Mutating a nanobody against a DUF6292 protein

The starting design was a 118-residue nanobody directed at a DUF6292 domain-containing protein from Pseudonocardiaceae. All structures and changes in binding described here came from computation, not experiment.

Target: METVRNTKAERGLDRYVAMITDGLGVTETPSYTDVTSPAIAYIELAEPFPLFPNRPAALLWDETFGWAAAIEAASGRDWVMVAYLGMAVLPHPDMVVAFARRLQRGNHVDGPFPPHLTACDDLAYRLAAYAPSQH

Starting design: QVQLVQSGGGLVQAGGSLRLSCAASVRLSSIWRIGWYRQAPGKQRELVADIYNGGITIYADSGKGRFTISRDNAKNTVYLQMNRLKPEDTAVYYCHAIVLLGGLLRAWGQGTQVTVSS

Modelled complex:
């Protein structure tokens, strides 16, 4: 594996996800980030979406489709994608918060079809811009 | 805790075909994405094809139109059919999965060599 570890991009993804969890008020639930290719993130939500009561819910991110919302299927270990945010691979945190809030209010969003997004060739650079500045 | 068992691969002449298999130790419905990456000598590992939960597929440009990813849920197995192989497809192919199982778990297969002779 020849992925050069970029601690600035890693800290950047952590901060980016933290800004989203802060905006959603879910800083005490599990989240996960990993900048190795393919880069991913996961945010567990504290409450189900009203349209899918009694099913655990999460936000998922990857470097290909950007952000999506998912619920656990009634059978238990299966997950079903219920919506994609779209627009960009790495949208501003406020857009992700707004996306989740629409679902949390029970508002219908466009369906579970992955968007056609342009690949983000400068992903590590854009993630690094979220990293905390030294001093 | 997630295991990916790869099979297939080998030596083939240009223009030929191979089918790679990847059997998962968990149900495919528990997997957010599963597919293949490849790494040629001196190059970075790159995506070849992925299949997402719900059946949506993604193909890298290098194999688009020649490669087909598919799944058999009963066997917990994903397949990569590679047709019209070219010498530049020579690489080690790795099965890769991201599993939603109380969180996110990443797994890689052991890798299988594909060699395409000119």
């Amino acid at each position: 594996m020849e992925t050069v570890r970029n601690t600035k991009a890693e800290r950047g993804l952590d901060r980016y996800v933290a800004m989203i969890t802060d905006g959603l008020g879910v800083t005490e639930t599990p989240s996960y980030t990993d900048v190795t290719s393919p880069a991913i993130a996961y945010i567990e939500l504290a409450e189900p979406f009203p349209l899918f009561p009694n099913r655990p819910a999460a936000l998922l991110w990857d470097e290909t489709f950007g952000w999506a919302a998912a619920i656990e299927a009634a059978s238990g270990r299966d997950w079903v994608m219920v919506a994609y945010l779209g627009m960009a691979v790495l949208p501003h945190p406020d857009m992700v918060v707004a996306f989740a809030r629409r679902l949390q209010r029970g508002n219908h969003v466009d369906g579970p079809f992955p968007p056609h997004l342009t690949a983000c060739d400068d992903l590590a650079y854009r993630l690094a811009a979220y990293a905390p500045s030294q001093h | 805790q997630v295991q990916l068992v790869q099979s297939g691969g080998g030596l083939v002449q240009a223009g030929g075909s191979l089918r790679l298999s990847c059997a998962a130790s968990v149900r495919l419905s528990s997997i957010w994405r599963i597919g293949w990456y490849r790494q040629a000598p001196g190059k970075q590992r790159e995506l070849v094809a992925d299949i997402y939960n719900g059946g949506i597929t993604i193909y890298a440009d290098s194999g688009k139109g020649r490669f087909t990813i598919s799944r058999d849920n009963a066997k917990n197995t994903v397949y990569l059919q590679m047709n019209r192989l070219k010498p530049e497809d020579t690489a080690v192919y790795y099965c890769h999965a991201i599993v939603l199982l109380g969180g996110l778990l990443r797994a890689w297969g052991q890798g299988t060599q594909v060699t395409v002779s000119s």

Residues are numbered sequentially along each chain, not by an antibody scheme. The nanobody sat against the target's strands and neighbouring loops. In CDR1, W32 lay against target L60, W61, D62 and M81, while R27 and R33 formed salt bridges with target D78 and D62, respectively. In CDR2, Y52 and I58 met target F65. CDR3 laid I98, L100 and L104 over a hydrophobic surface including target I40, Y42, L60 and W79, and its R106 paired with target D34.

1. N to W at position 53, in CDR2, scored above the starting design. The asparagine had only grazed target W79. Tryptophan hydrogen-bonded to that residue's backbone and lay against target V80 and M81, probably helping because its ring offers both a donor and a broad nonpolar face. This variant became the running best.

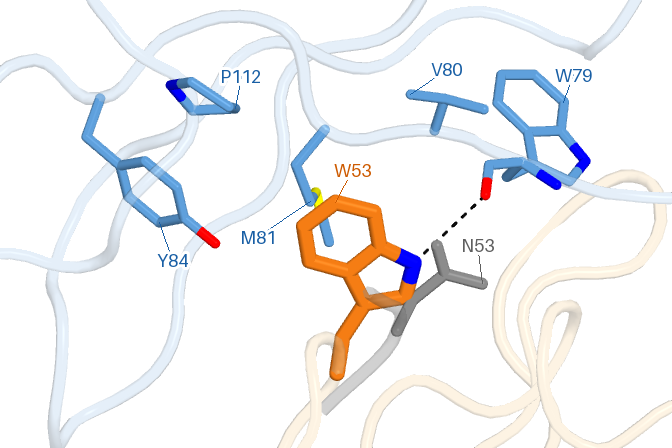
N to W at position 53 near target W79, V80 and M81, with the old side chain gray, the new one orange and target residues blue. Each close-up shows one of several predicted models, with close polar atoms joined by dashes; the description keeps to bonds found in a majority of the models.

2. W to F at position 32, Y to R at position 52 and I to V at position 98 together scored far below the running best. The original residues had touched target L60 and M81, F65 and Y84, and P38 and I40, respectively. The variant could not be placed reliably, and this result alone could not apportion the blame.

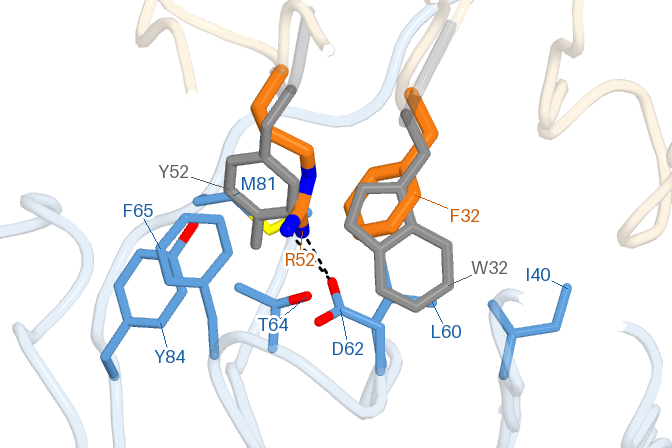
W to F at position 32 and Y to R at position 52, near target L60, D62, F65 and Y84.

3. Y to T at position 52 was inferior by the score. Tyrosine had touched target F65, Y84 and P114 and hydrogen-bonded to Y84. Threonine kept only F65, apparently too short to span the site.

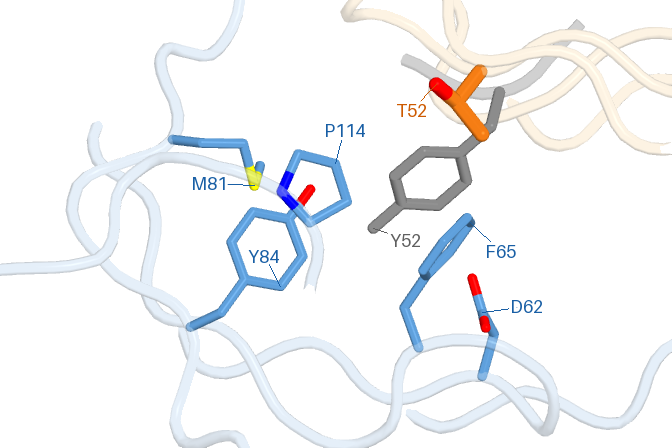
Y to T at position 52, near target F65, Y84 and P114.

4. S to G at position 30, in CDR1, left the score about level, and the running best stood. Serine's hydrogen bonds to target D78 and the R77 backbone disappeared, suggesting that these bonds had contributed little.

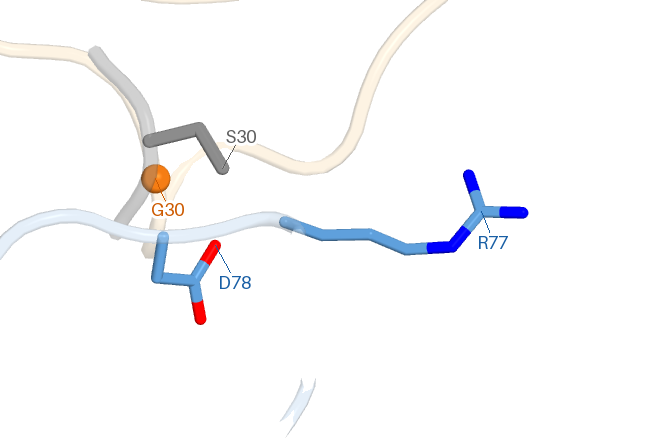
S to G at position 30, near target R77 and D78.

5. With L to I at position 100, in CDR3, the nanobody was more likely to bind, by the model. Isoleucine kept target L60 and W79 but gave up Y42 and a backbone hydrogen bond to W79. The contacts did not explain the gain, though branching nearer the backbone may have suited the loop. The mutation was carried forward.

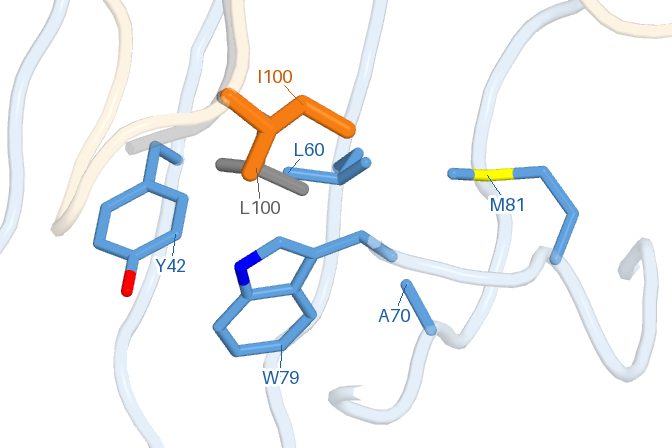
L to I at position 100, near target Y42, L60 and W79.

6. R to V at position 27, G to W at position 103 and R to S at position 106 produced a variant far inferior by the score. No dependable binding arrangement emerged. It removed the arginines that paired with target D78 and D34 and added bulk near target Y42, any of which might have mattered.

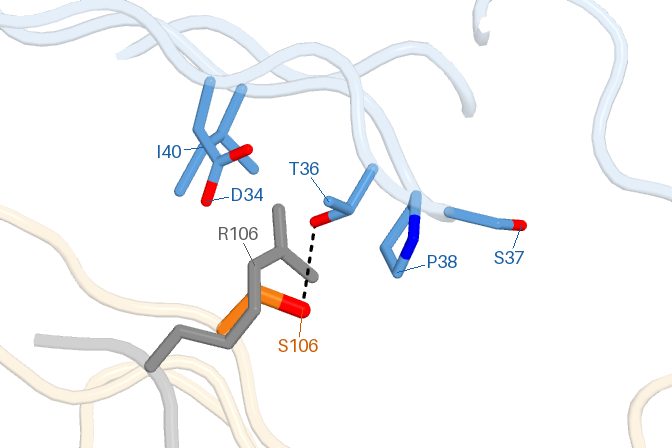
R to S at position 106, near target D34, T36 and P38.

7. S to K at position 30 scored below the running best. Lysine only brushed target R77 and D78, as serine did by this stage. Elsewhere, binder R27 lost its salt bridge to target D78 and binder Y52 switched its hydrogen bond from target Y84 to D62, so the cost may have been indirect.

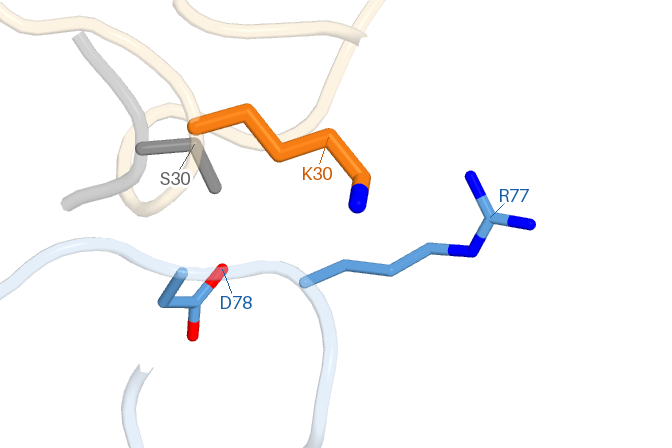
S to K at position 30, near target R77 and D78.

8. I to V at position 58, in CDR2, made binding less likely, by the model. Both residues touched target F65, but valine, one carbon smaller, may have covered the ring less fully.

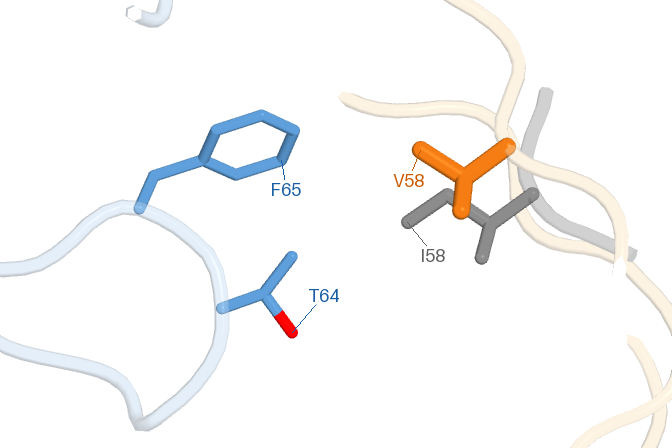
I to V at position 58, near target T64 and F65.

9. The variant with Y to M at position 52 scored below the running best. Like threonine, methionine retained target F65 but lost Y84 and P114. Length alone seemed insufficient, pointing to a role for a ring able to hydrogen-bond.

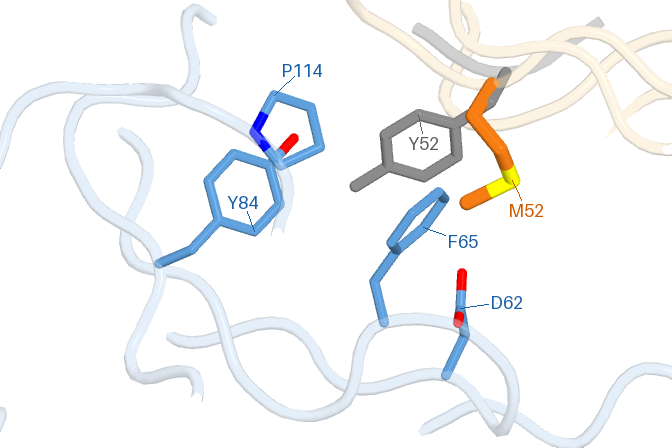
Y to M at position 52, near target F65, Y84 and P114.

10. By the score, I to S at position 56, in CDR2, was inferior. Isoleucine had rested against target P114, which the small, polar serine hardly reached. Binder W53 also lost its hydrogen bond to the target W79 backbone. In this setting, nothing seemed to make up for those losses.

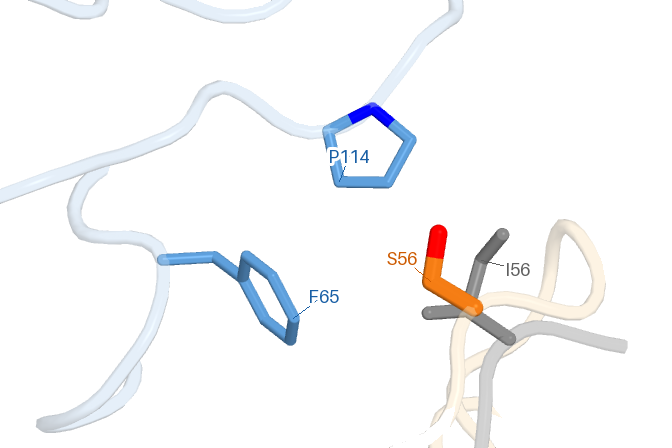
I to S at position 56, near target F65 and P114.

11. I to V at position 98, in CDR3, this time alone, scored below the running best. Valine still touched target I40, so the contacts gave no clear cause, although a looser hydrophobic fit was plausible.

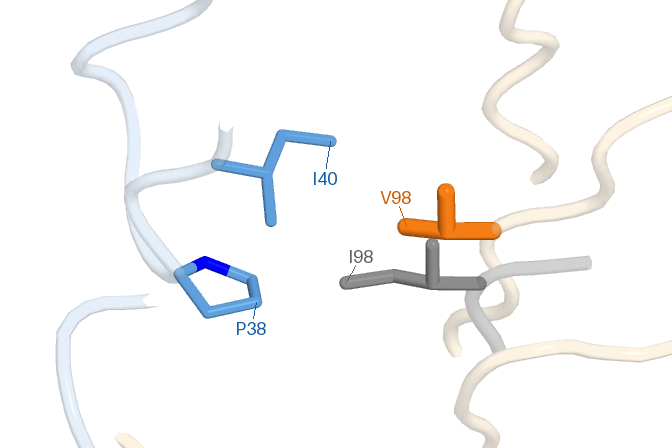
I to V at position 98, near target P38 and I40.

12. With I to Y at position 98, the design was far less likely to bind, by the model. Isoleucine had sat against target I40, whereas the tyrosine variant had no trustworthy placement. Taken with valine, this suggested a space suited to isoleucine's size.

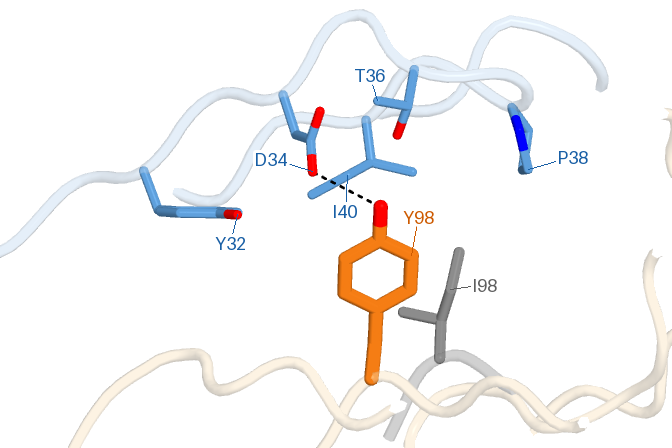
I to Y at position 98, near target Y32, P38 and I40.

13. G to N at position 103, in CDR3, was inferior to the running best by the score. Glycine had just skimmed target Y42, and asparagine found no lasting partner. The loop may have needed glycine's backbone freedom.

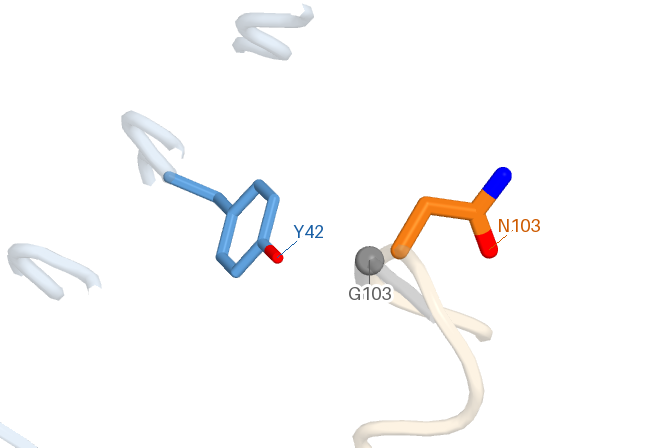
G to N at position 103, near target Y42.

14. G to F at position 102, G to F at position 103 and R to H at position 106 scored far below the running best. The complex could not be modelled with confidence. The glycines had made little or no contact, while the arginine had engaged target D34, T36 and P38. Loop strain and loss of that anchor were both possible causes.

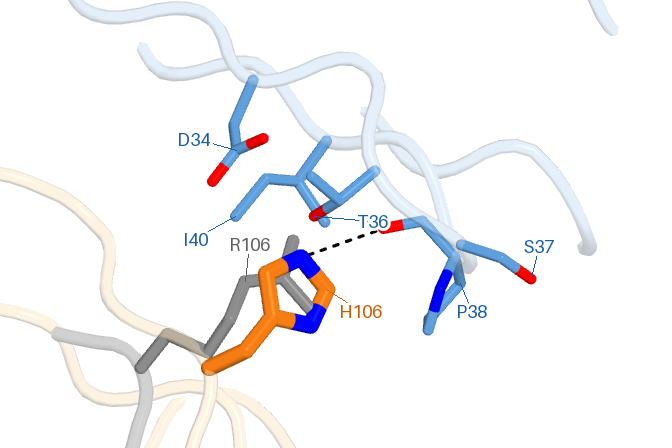
R to H at position 106, near target D34, T36 and P38.

15. R to Y at position 33, in CDR1, left the nanobody far less likely to bind, by the model. Arginine had lain against target P38, paired with D62 and hydrogen-bonded to T64. The tyrosine variant found no reliable orientation, plausibly because a neutral ring could not replace the salt bridge.

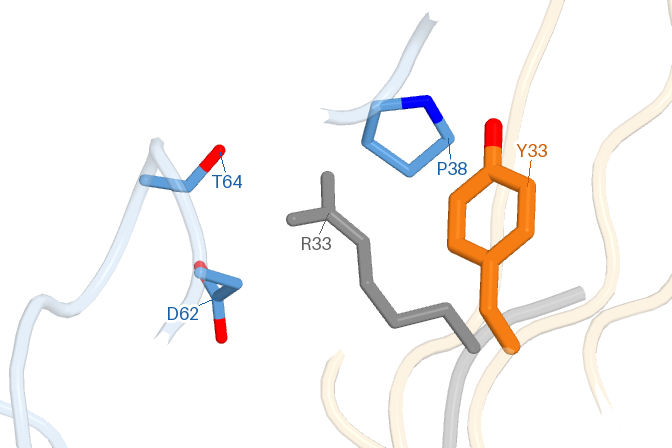
R to Y at position 33, near target P38, D62 and T64.

16. S to K at position 30, Y to H at position 52 and I to S at position 56 together scored far above the running best. Lysine, replacing a loosely engaged serine, lay along target R77, D78 and W79 and hydrogen-bonded to the G76 backbone. Histidine preserved tyrosine's contacts, including the hydrogen bond to target Y84, and position 56 moved from target P114 to F65. Binder S29 gained a backbone-to-backbone hydrogen bond with target W79, and binder W32 bonded to target D62.

The lysine and serine had each scored lower alone, and histidine was never tried alone. Its smaller ring may have let the loops settle differently, but the credit belonged to the combination, which became the running best.

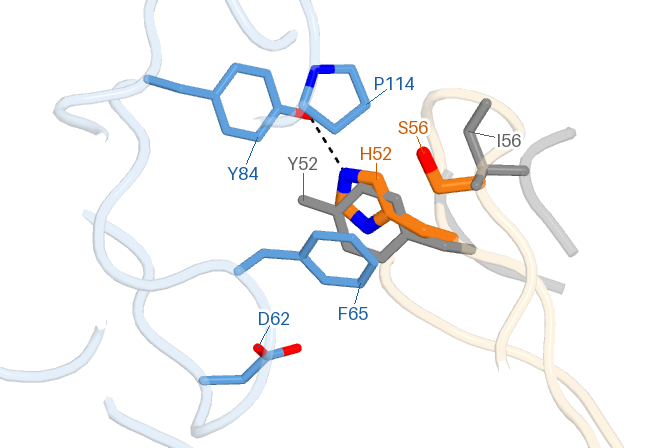
Y to H at position 52 and I to S at position 56, near target F65, Y84 and P114.

17. W to F at position 32, in CDR1, was far inferior by the score and was not kept. Phenylalanine still touched target L60, D62 and M81, but lost A68, Y84 and the hydrogen bond to D62. Binder S29 also lost its backbone bond to target W79. Tryptophan's larger ring and NH donor both probably mattered.

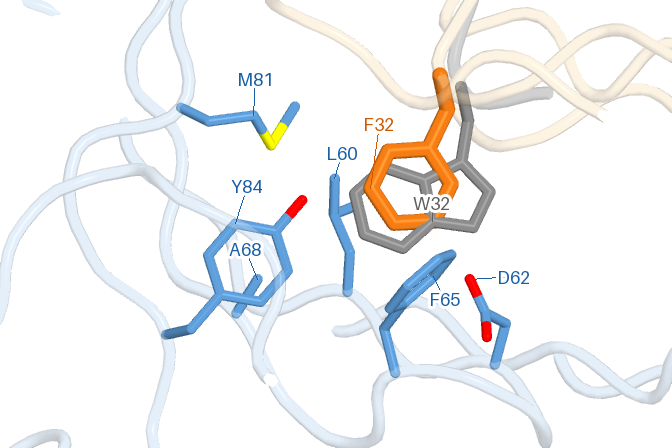
W to F at position 32, near target L60, D62, A68, M81 and Y84.

The best design overall was variant 16, which carried K30, H52, W53, S56 and I100. It scored far above the start, and its predicted interface was confident.

Final design: QVQLVQSGGGLVQAGGSLRLSCAASVRLSKIWRIGWYRQAPGKQRELVADIHWGGSTIYADSGKGRFTISRDNAKNTVYLQMNRLKPEDTAVYYCHAIVILGGLLRAWGQGTQVTVSS

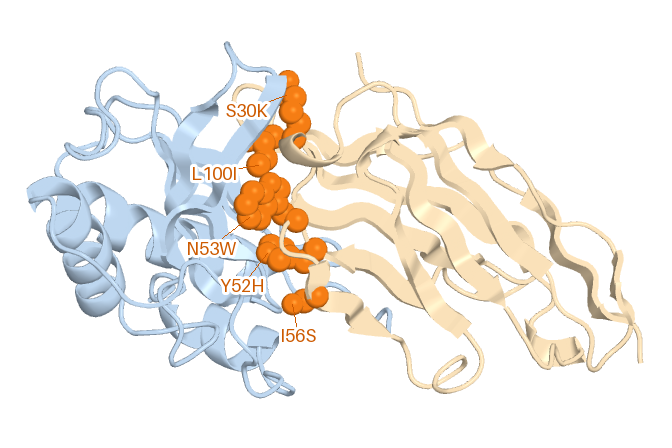
The final complex, with the target pale blue, the binder pale orange and side chains that differ from the start as orange spheres.

For this target, the predictions favored tryptophan at binder position 32, reaching target L60, D62 and M81, and at 53, along target W79 to M81. They favored arginine at 33, opposite target D62, and a hydrogen-bonding ring at 52, between target F65, Y84 and P114. Isoleucine was preferred at 58, 98 and 100, against target F65, I40 and the L60/W79 patch, respectively. Binder R27 and R106 paired with target D78 and D34 and seemed worth keeping, although neither was mutated alone.

The predictions argued against shrinking binder positions 32, 58 or 98, putting tyrosine at 33 or 98, or replacing the glycine at 103. They favored K30 and S56 only in combination with H52, so a mutation that scored poorly alone could still belong in a design predicted to bind better.